Scientist: The target is the flagellar protein FlgN from Nitrincola: MSSDLLPTFFTLVRQGSALFAELLAQLESERQALESRDLDQLTQTTEAKKQLLLKIERNVLERNQTLTLLGFTPAREGVEALTQQLPPQQAIELQQDWTELALNLEQVQTANQRNEQILSRSKQSIDQLISLLQGQHKANVIYDPQGSKGNYEAQRSLGKA

The starting design is an 82-residue minibinder: MKKKKIKEKKIKVLAEIWEKATKATEKAKKKHKKNYSLYLLWRSVYLVGIIRRILAIDEESKSDEEFIEKAEKFAKELKKEN

Structure prediction before any mutation:
């Protein structure tokens, strides 16, 4: 009974790490979409992130349930208690797997914070666009100090910013 | 003259959208108080979705009146979700 639960717990920890790695890749793709204003890419990455978050929530729930069935508190202290009960080789393996999970989560948190900072700039760009659309028709503003040239849609108002 | 009034209406509706979005994230924060990392991730999904919708409205609108009308409809949708 409990022997099946321990392999399951290790599998769930490793699956969690893989899910965060996938989410990190989507956050990088999201960063590119936000910076280029690529609406199709942004739609795709948003949907992928939603699906990954649902899987991550399920993984966290299943991992906590498995830890409880093993007789430990479904929290960090329970993982520490389990580790102390394991033979040395398995304790080292769990410590390594858990450390990887935590590092992948930290990378996800950092990438997510970076993307939120880009959201703030996108909001400011919308405000600037609105100002220009309100009829800054003084001509001679070639979309920005570095604007001009033949391609004017790519250089309207926000070309250099 | 009219252009300044239109700009003010755009700013007002965008501010309303952002205020409603912020209020919605506070509700999600309470739901995820035991896992703040999950809250931050869901907040990002939601806020990116708001920005995407605003940009899409801007791209598809052919006039300032159309933008304002669609943005106001969007703001109403956000009220129903709260």
């Amino acid at each position: 009974m409990s022997s099946d639960l321990l392999p399951t717990f290790f599998t769930l920890v490793r699956q969690g790490s893989a899910l965060f790695a996938e989410l990190l890749a989507q956050l990088e793709s999201e960063r590119q979409a936000l910076e280029s204003r690529d609406l199709d890419q942004l739609t795709q990455t948003t949907e992928a992130k939603k699906q990954l978050l649902l899987k991550i929530e399920r993984n966290v729930l299943e991992r906590n349930q498995t830890l409880t069935l093993l007789g430990f508190t479904p929290a960090r202290e329970g993982v520490e208690a389990l580790t102390q009960q394991l033979p040395p080789q398995q304790a080292i393996e769990l410590q390594q797997d858990w450390t990887e999970l935590a590092l992948n989560l930290e990378q996800v948190q950092t990438a997510n914070q970076r993307n939120e900072q880009i959201l703030s700039r996108s909001k400011q760009s919308i405000d600037q666009l609105i100002s220009l659309l309100q009829g800054q028709h003084k001509a001679n503003v070639i979309y920005d100090p570095q604007g001009s040239k033949g391609n004017y849609e790519a250089q309207r108002s926000l070309g250099k910013a | 003259m009219k252009k300044k009034k239109i700009k003010e209406k755009k700013i007002k509706v965008l501010a309303e959208i952002w205020e409603k979005a912020t209020k919605a994230t506070e509700k999600a924060k309470k739901k995820h108080k035991k896992n703040y990392s999950l809250y931050l991730l869901w907040r990002s999904v939601y806020l990116v979705g708001i920005i995407r919708r605003i940009l899409a409205i801007d791209e598809e609108s052919k006039s300032d009146e159309e933008f304002i009308e669609k943005a106001e409809k969007f703001a109403k949708e956000l009220k129903k979700e709260n």

Where does it sit?

Colleague: Its second helix lies across the target's helices. Binder Leu41 nestles among target Leu23, Leu53 and Val108, Arg43 forms a salt bridge with target Glu116, and Arg52 and Leu55 reach the patch around target Leu39 and Leu42. All structures and binding effects here come from computation, not measurement. Each step mutates the parent, the best binder so far.

Scientist: What happens with K7F and L55K?

Colleague: Predicted affinity is much lower. Phe7 gains contact with target Ile130 and Tyr143, and Lys55 still touches target Leu39, but the binder shifts and Arg52 leaves target Leu42. A charge may suit that hydrophobic patch poorly.

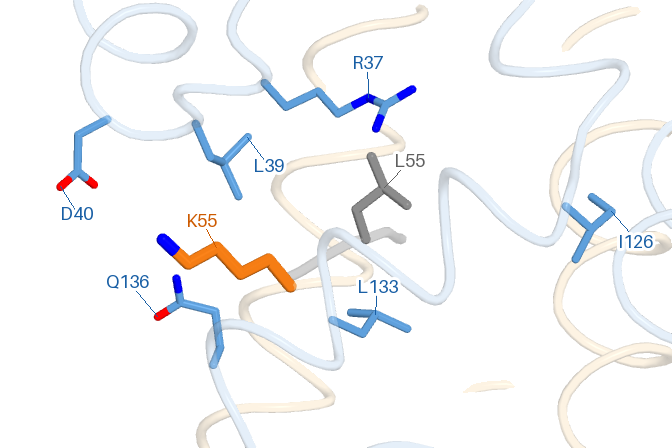
L55K near target Arg37 and Leu39, with the old side chain gray, the new one orange and target residues blue. Dashes in these pictures mark polar contacts in a single prediction; a bond that most other predictions lack is treated as absent in the text.

Scientist: And K3E with L55Y?

Colleague: This ranks better and becomes the parent. Tyr55 keeps leucine's contact with target Leu39 and adds target Arg37, whose flat charged group can suit an aromatic ring. Position 3 has no steady contact either way, so tyrosine is the likelier cause.

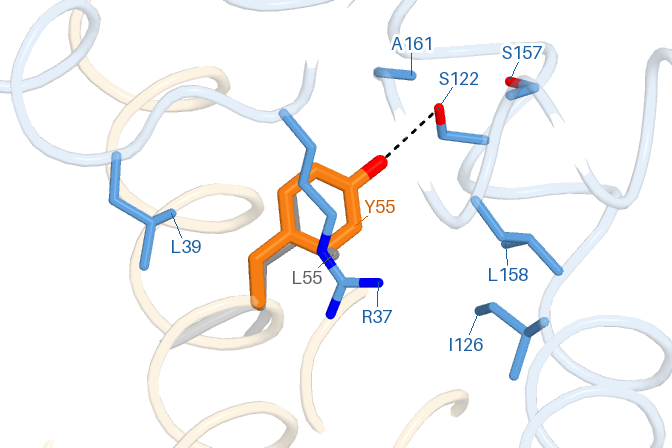
L55Y with target Arg37, Leu39, Ser122 and Ile126.

Scientist: What about R52F and Y55R?

Colleague: The design is a poorer predicted binder. Phe52 finds several target leucines but loses Thr43, while Arg55 sits near target Arg37, where like charges probably repel. The binder moves, and Trp18 separates from target Lys123.

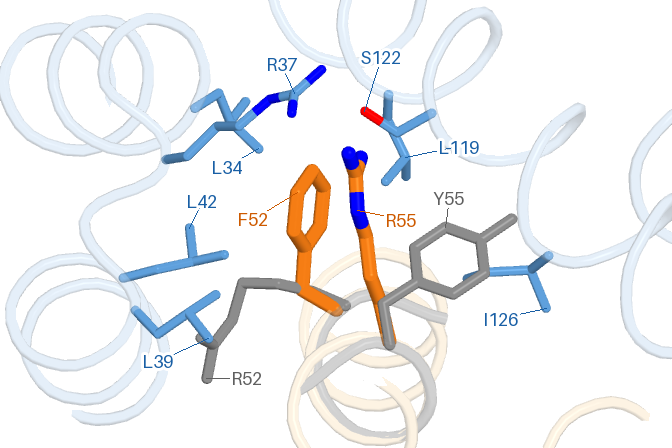
Y55R and R52F near target Arg37, Leu39 and Leu42, with the old binder laid onto the new pose.

Scientist: Next, K4S, I11A and V48A?

Colleague: Predicted affinity is lower. Val48 lies against target Glu30 and Leu119, and Ile11 against target Ile130; the alanines only graze them, which may leave gaps. Position 4 has no steady contact.

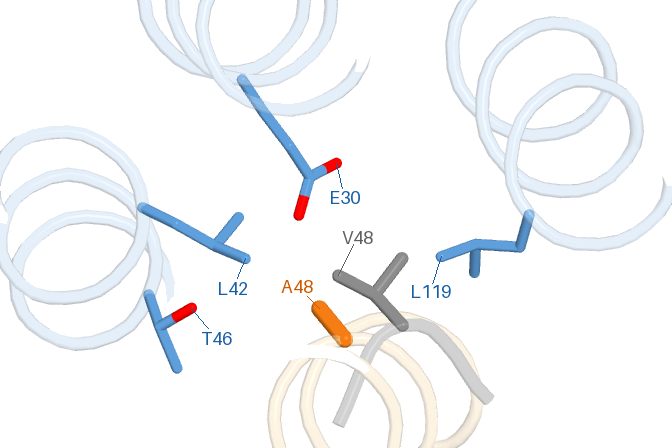
V48A with target Glu30, Leu42, Thr46 and Leu119.

Scientist: How do E3K, L41V and R43K fare?

Colleague: They rank far worse, with no reliable placement of the binder. Valine may be too short for Leu41's hydrophobic pocket, and lysine may not reproduce Arg43's pairing with target Glu116, but their effects cannot be separated.

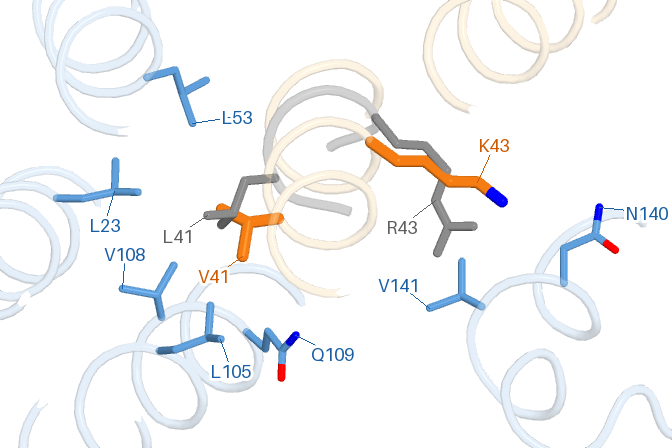
L41V and R43K, with target Leu23, Leu53 and Val108 among the residues drawn.

Scientist: Take I11Y with W42K.

Colleague: Predicted affinity is about the same, so the parent stays. Tyr11 extends beyond target Ile130 to Leu129, Leu133 and Leu158. Lys42 trades tryptophan's broad packing and hydrogen bond for a salt bridge with target Glu57. Gains and losses may cancel.

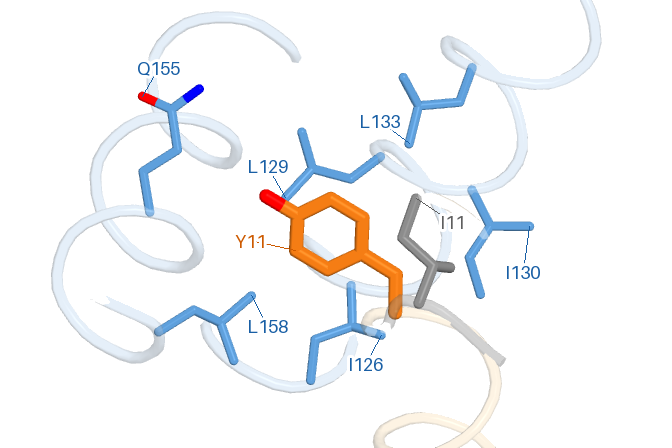
I11Y with target Leu129, Ile130 and Leu133, with the old binder laid onto the new pose.

Scientist: What of W18L, W42F and R43A?

Colleague: The binder is predicted to bind far more weakly, and its position is uncertain. Both tryptophans shrink, on target Lys123 and around target Leu53, and alanine cannot pair with target Glu116. Any of these could contribute.

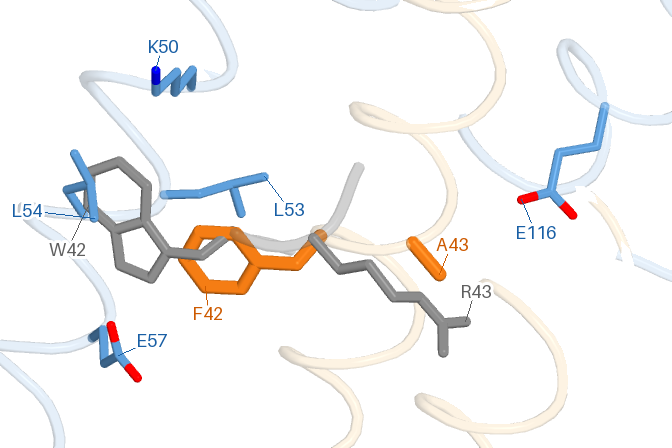
W42F and R43A with target Lys50, Leu53, Glu57 and Glu116.

Scientist: And N35D, D58E and E59D?

Colleague: The ranking is essentially unchanged, and the parent stays. The pose moves, Glu58 loses aspartate's salt bridge to target Arg37, Asp59 only brushes target Leu39, and Asp35 loses a faint contact with target Val60. These contacts seem dispensable.

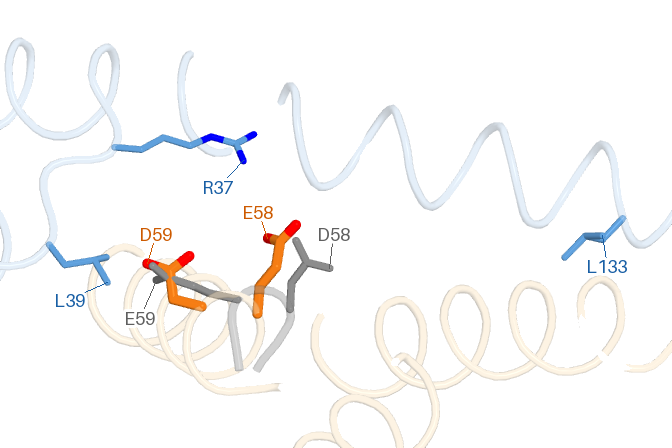
D58E and E59D near target Arg37 and Leu39.

Scientist: Now T22S, I51V and R52F?

Colleague: Together they are expected to reduce affinity. Ser22 loses a faint touch on target Lys123, and Val51 keeps target Leu119. Phe52 again exchanges target Thr43 for more leucine contact as the binder shifts, suggesting that extra hydrophobic packing cannot replace arginine here.

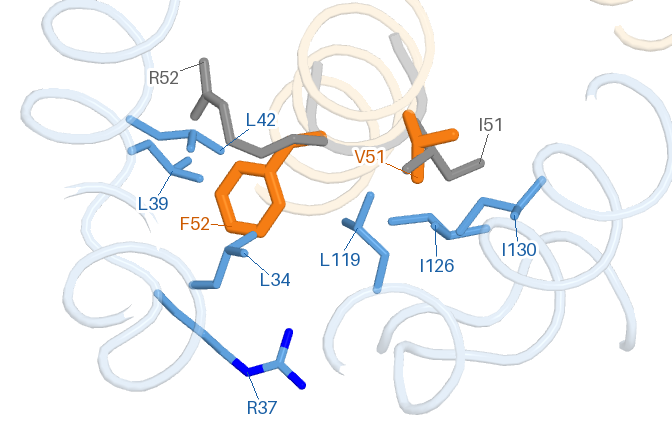
R52F and I51V near target Leu34, Leu42 and Leu119, with the old binder laid onto the new pose.

Scientist: What do K10E and R43N do?

Colleague: They give a much poorer predicted binder. Asn43, short and neutral, loses the salt bridge to target Glu116, and neighboring Ser44 loses a hydrogen bond to the same residue. Glu10 hardly reaches target Arg156 and Leu158, so position 43 is the stronger suspect.

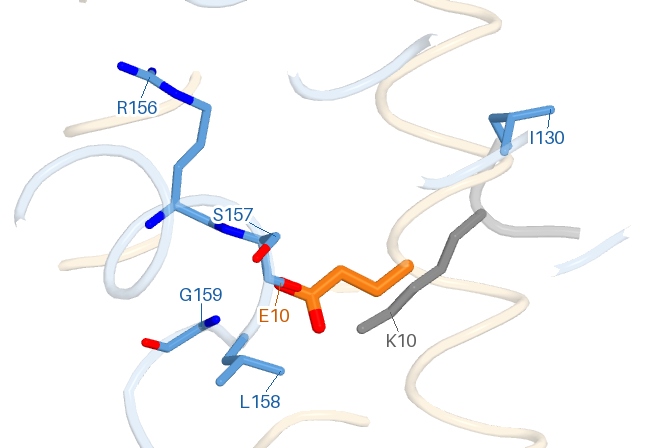
K10E with target Ile130, Arg156 and Leu158.

Scientist: How about E3A, S44T and R52Q?

Colleague: That combination ranks worse. Thr44 keeps serine's hydrogen bond to target Asn112 but loses Glu116, perhaps because its extra methyl fits awkwardly. Gln52 retains target Leu42 and hydrogen-bonds to Thr43, though it lacks arginine's charge. Position 3 stays clear of the interface.

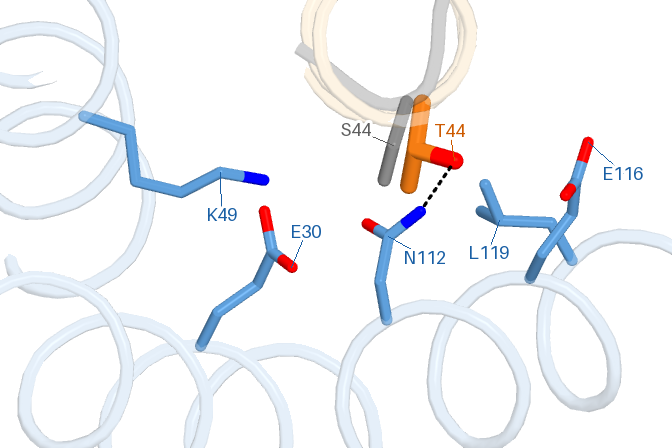
S44T near target Asn112 and Glu116, with the old binder laid onto the new pose.

Scientist: Consider K10G, L40F and W42L.

Colleague: Predicted affinity is far lower. Leu42 keeps only target Leu53 from tryptophan's broad footprint, with nothing to offer target Glu57. Phe40 preserves a backbone hydrogen bond to target Asn112, but the binder shifts and Ser44 leaves target Glu116. Gly10 has no steady contact and might destabilize its helix.

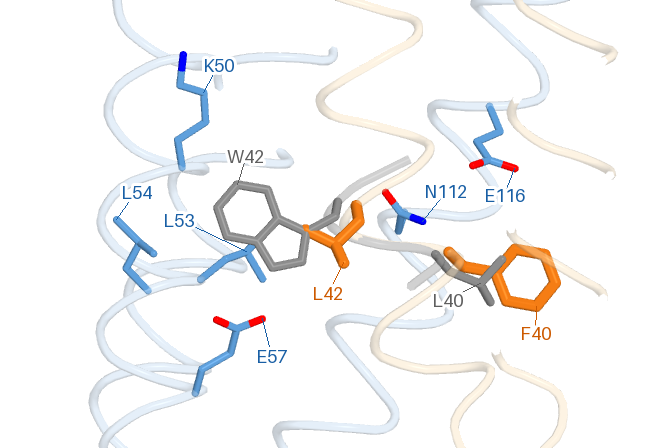
W42L and L40F with target Leu53, Glu57 and Asn112.

Scientist: And L38M, R43I and D64T?

Colleague: This design ranks much worse. Met38 adds target Ile56 to its Glu57 contact, and position 64 stays away from the target. Ile43 touches target Glu116 but cannot balance its charge. The binder settles differently, losing hydrogen bonds to target Gln109 and Asn112.

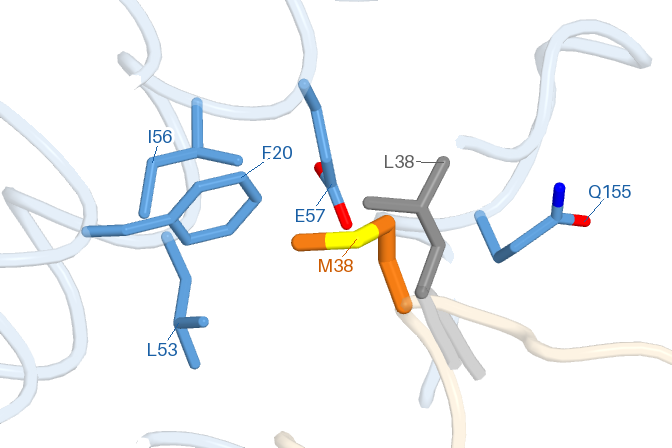
L38M with target Leu53, Ile56 and Glu57.

Scientist: What comes of K7L, K10M and W18L?

Colleague: The binder is predicted to bind more weakly. Leu7 picks up target Leu133, and Met10 finds no steady partner. Leu18 only skims target Lys123, whose long side chain probably rests better on tryptophan's broad ring.

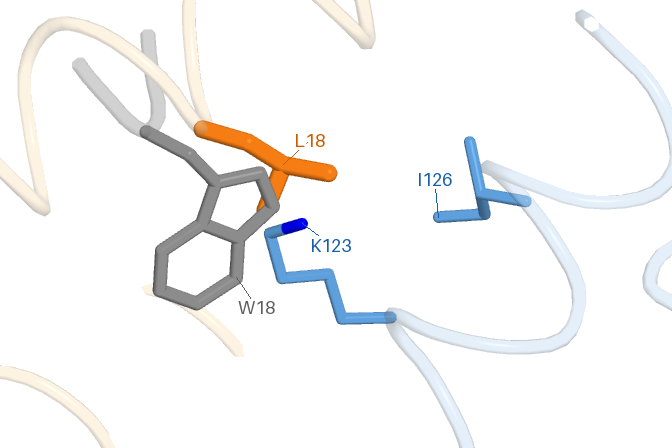
W18L with target Lys123 and Ile126.

Scientist: Then R52A, Y55F and E59Q?

Colleague: These are expected to reduce affinity sharply. Ala52 keeps target Leu42 but loses Thr43. Phe55, lacking the hydroxyl, touches target Leu39 and Ile126 but no longer Arg37, while position 59 stays on Leu39. Losing both polar ends may be what lets the binder slip.

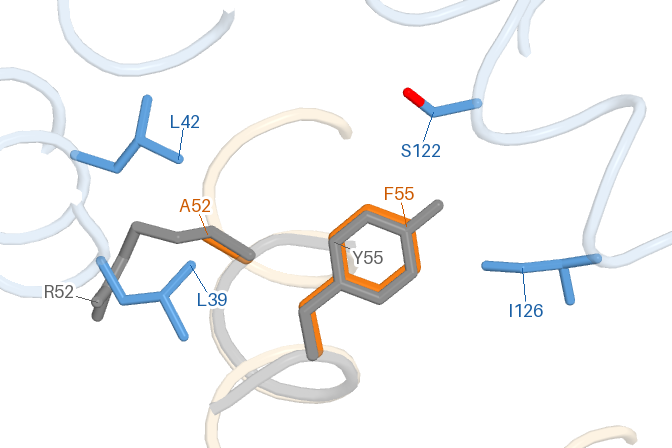
Y55F and R52A near target Leu39, Leu42 and Ile126, with the old binder laid onto the new pose.

Scientist: What about I11A, V45N and D58M?

Colleague: Predicted affinity is higher, making this the new parent. Where valine only lies against target Lys49 and Lys50, Asn45 keeps Lys49 and hydrogen-bonds to the backbone of target Thr46. Met58 swaps the salt bridge to target Arg37 for hydrophobic contact with Ile126. The binder shifts, bringing Ile51 onto target Ser122 and Lys123. Ala11 only grazes target Ile130, so the other two look more helpful, though neither is isolated.

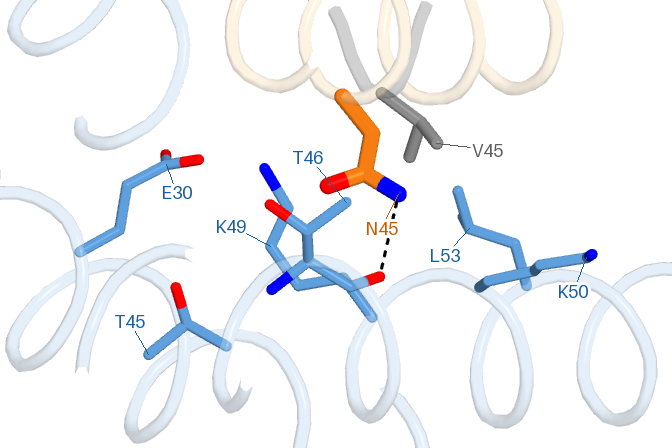
V45N with target Thr46, Lys49 and Lys50.

Scientist: And R52I with Y55L?

Colleague: The result is a far poorer predicted binder. In this parent, Arg52 hydrogen-bonds to target Thr43 and Tyr55 to target Arg37. The replacements retain hydrophobic contacts but can make neither bond, which plausibly explains the loss, and the pose moves.

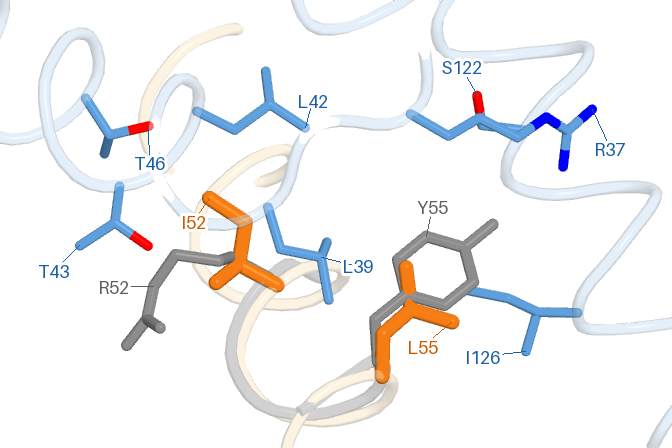
Y55L and R52I with target Arg37, Leu39, Leu42 and Thr43.

Scientist: Which design comes out best overall?

Colleague: The one carrying K3E, I11A, V45N, L55Y and D58M, which ranks far better than the start and has a confidently predicted interface: MKEKKIKEKKAKVLAEIWEKATKATEKAKKKHKKNYSLYLLWRSNYLVGIIRRIYAIMEESKSDEEFIEKAEKFAKELKKEN

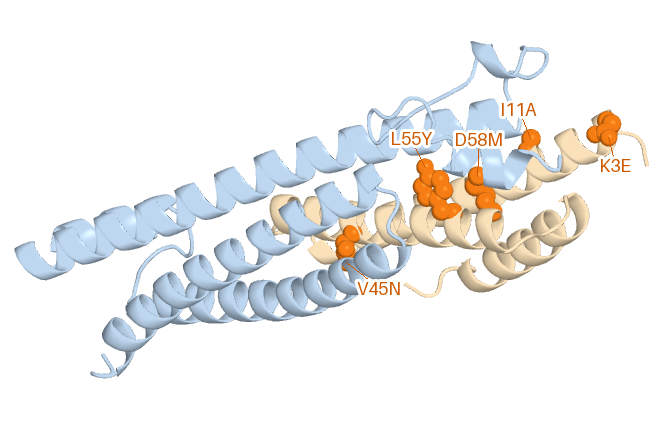
The final complex, with the target pale blue, the binder pale orange and side chains that differ from the start as orange spheres.

Scientist: So what does this target want from a binder?

Colleague: The predictions favor a helix that combines hydrophobic packing with well-placed polar groups. At one end, binder Leu41 fills the pocket of target Leu23, Leu53 and Val108. Arg43 pairs with target Glu116, and small Ser44 hydrogen-bonds to target Asn112 and Glu116. Further along, Arg52 and Tyr55 lie on target Leu42 and Leu39 while bonding to Thr43 and Arg37.

The best design adds an amide at 45 for the target's backbone and a hydrophobic side chain at 58 for target Ile126. It keeps Val48 against target Glu30, and Ile51 and the large ring of Trp18 against target Lys123.

The predictions argue against replacing Arg43 or Arg52, putting positive charge at 55, or shrinking positions 18, 41 and 48. Since the mutations all come in groups, these are inferences from recurring patterns and contacts rather than the effects of single residues.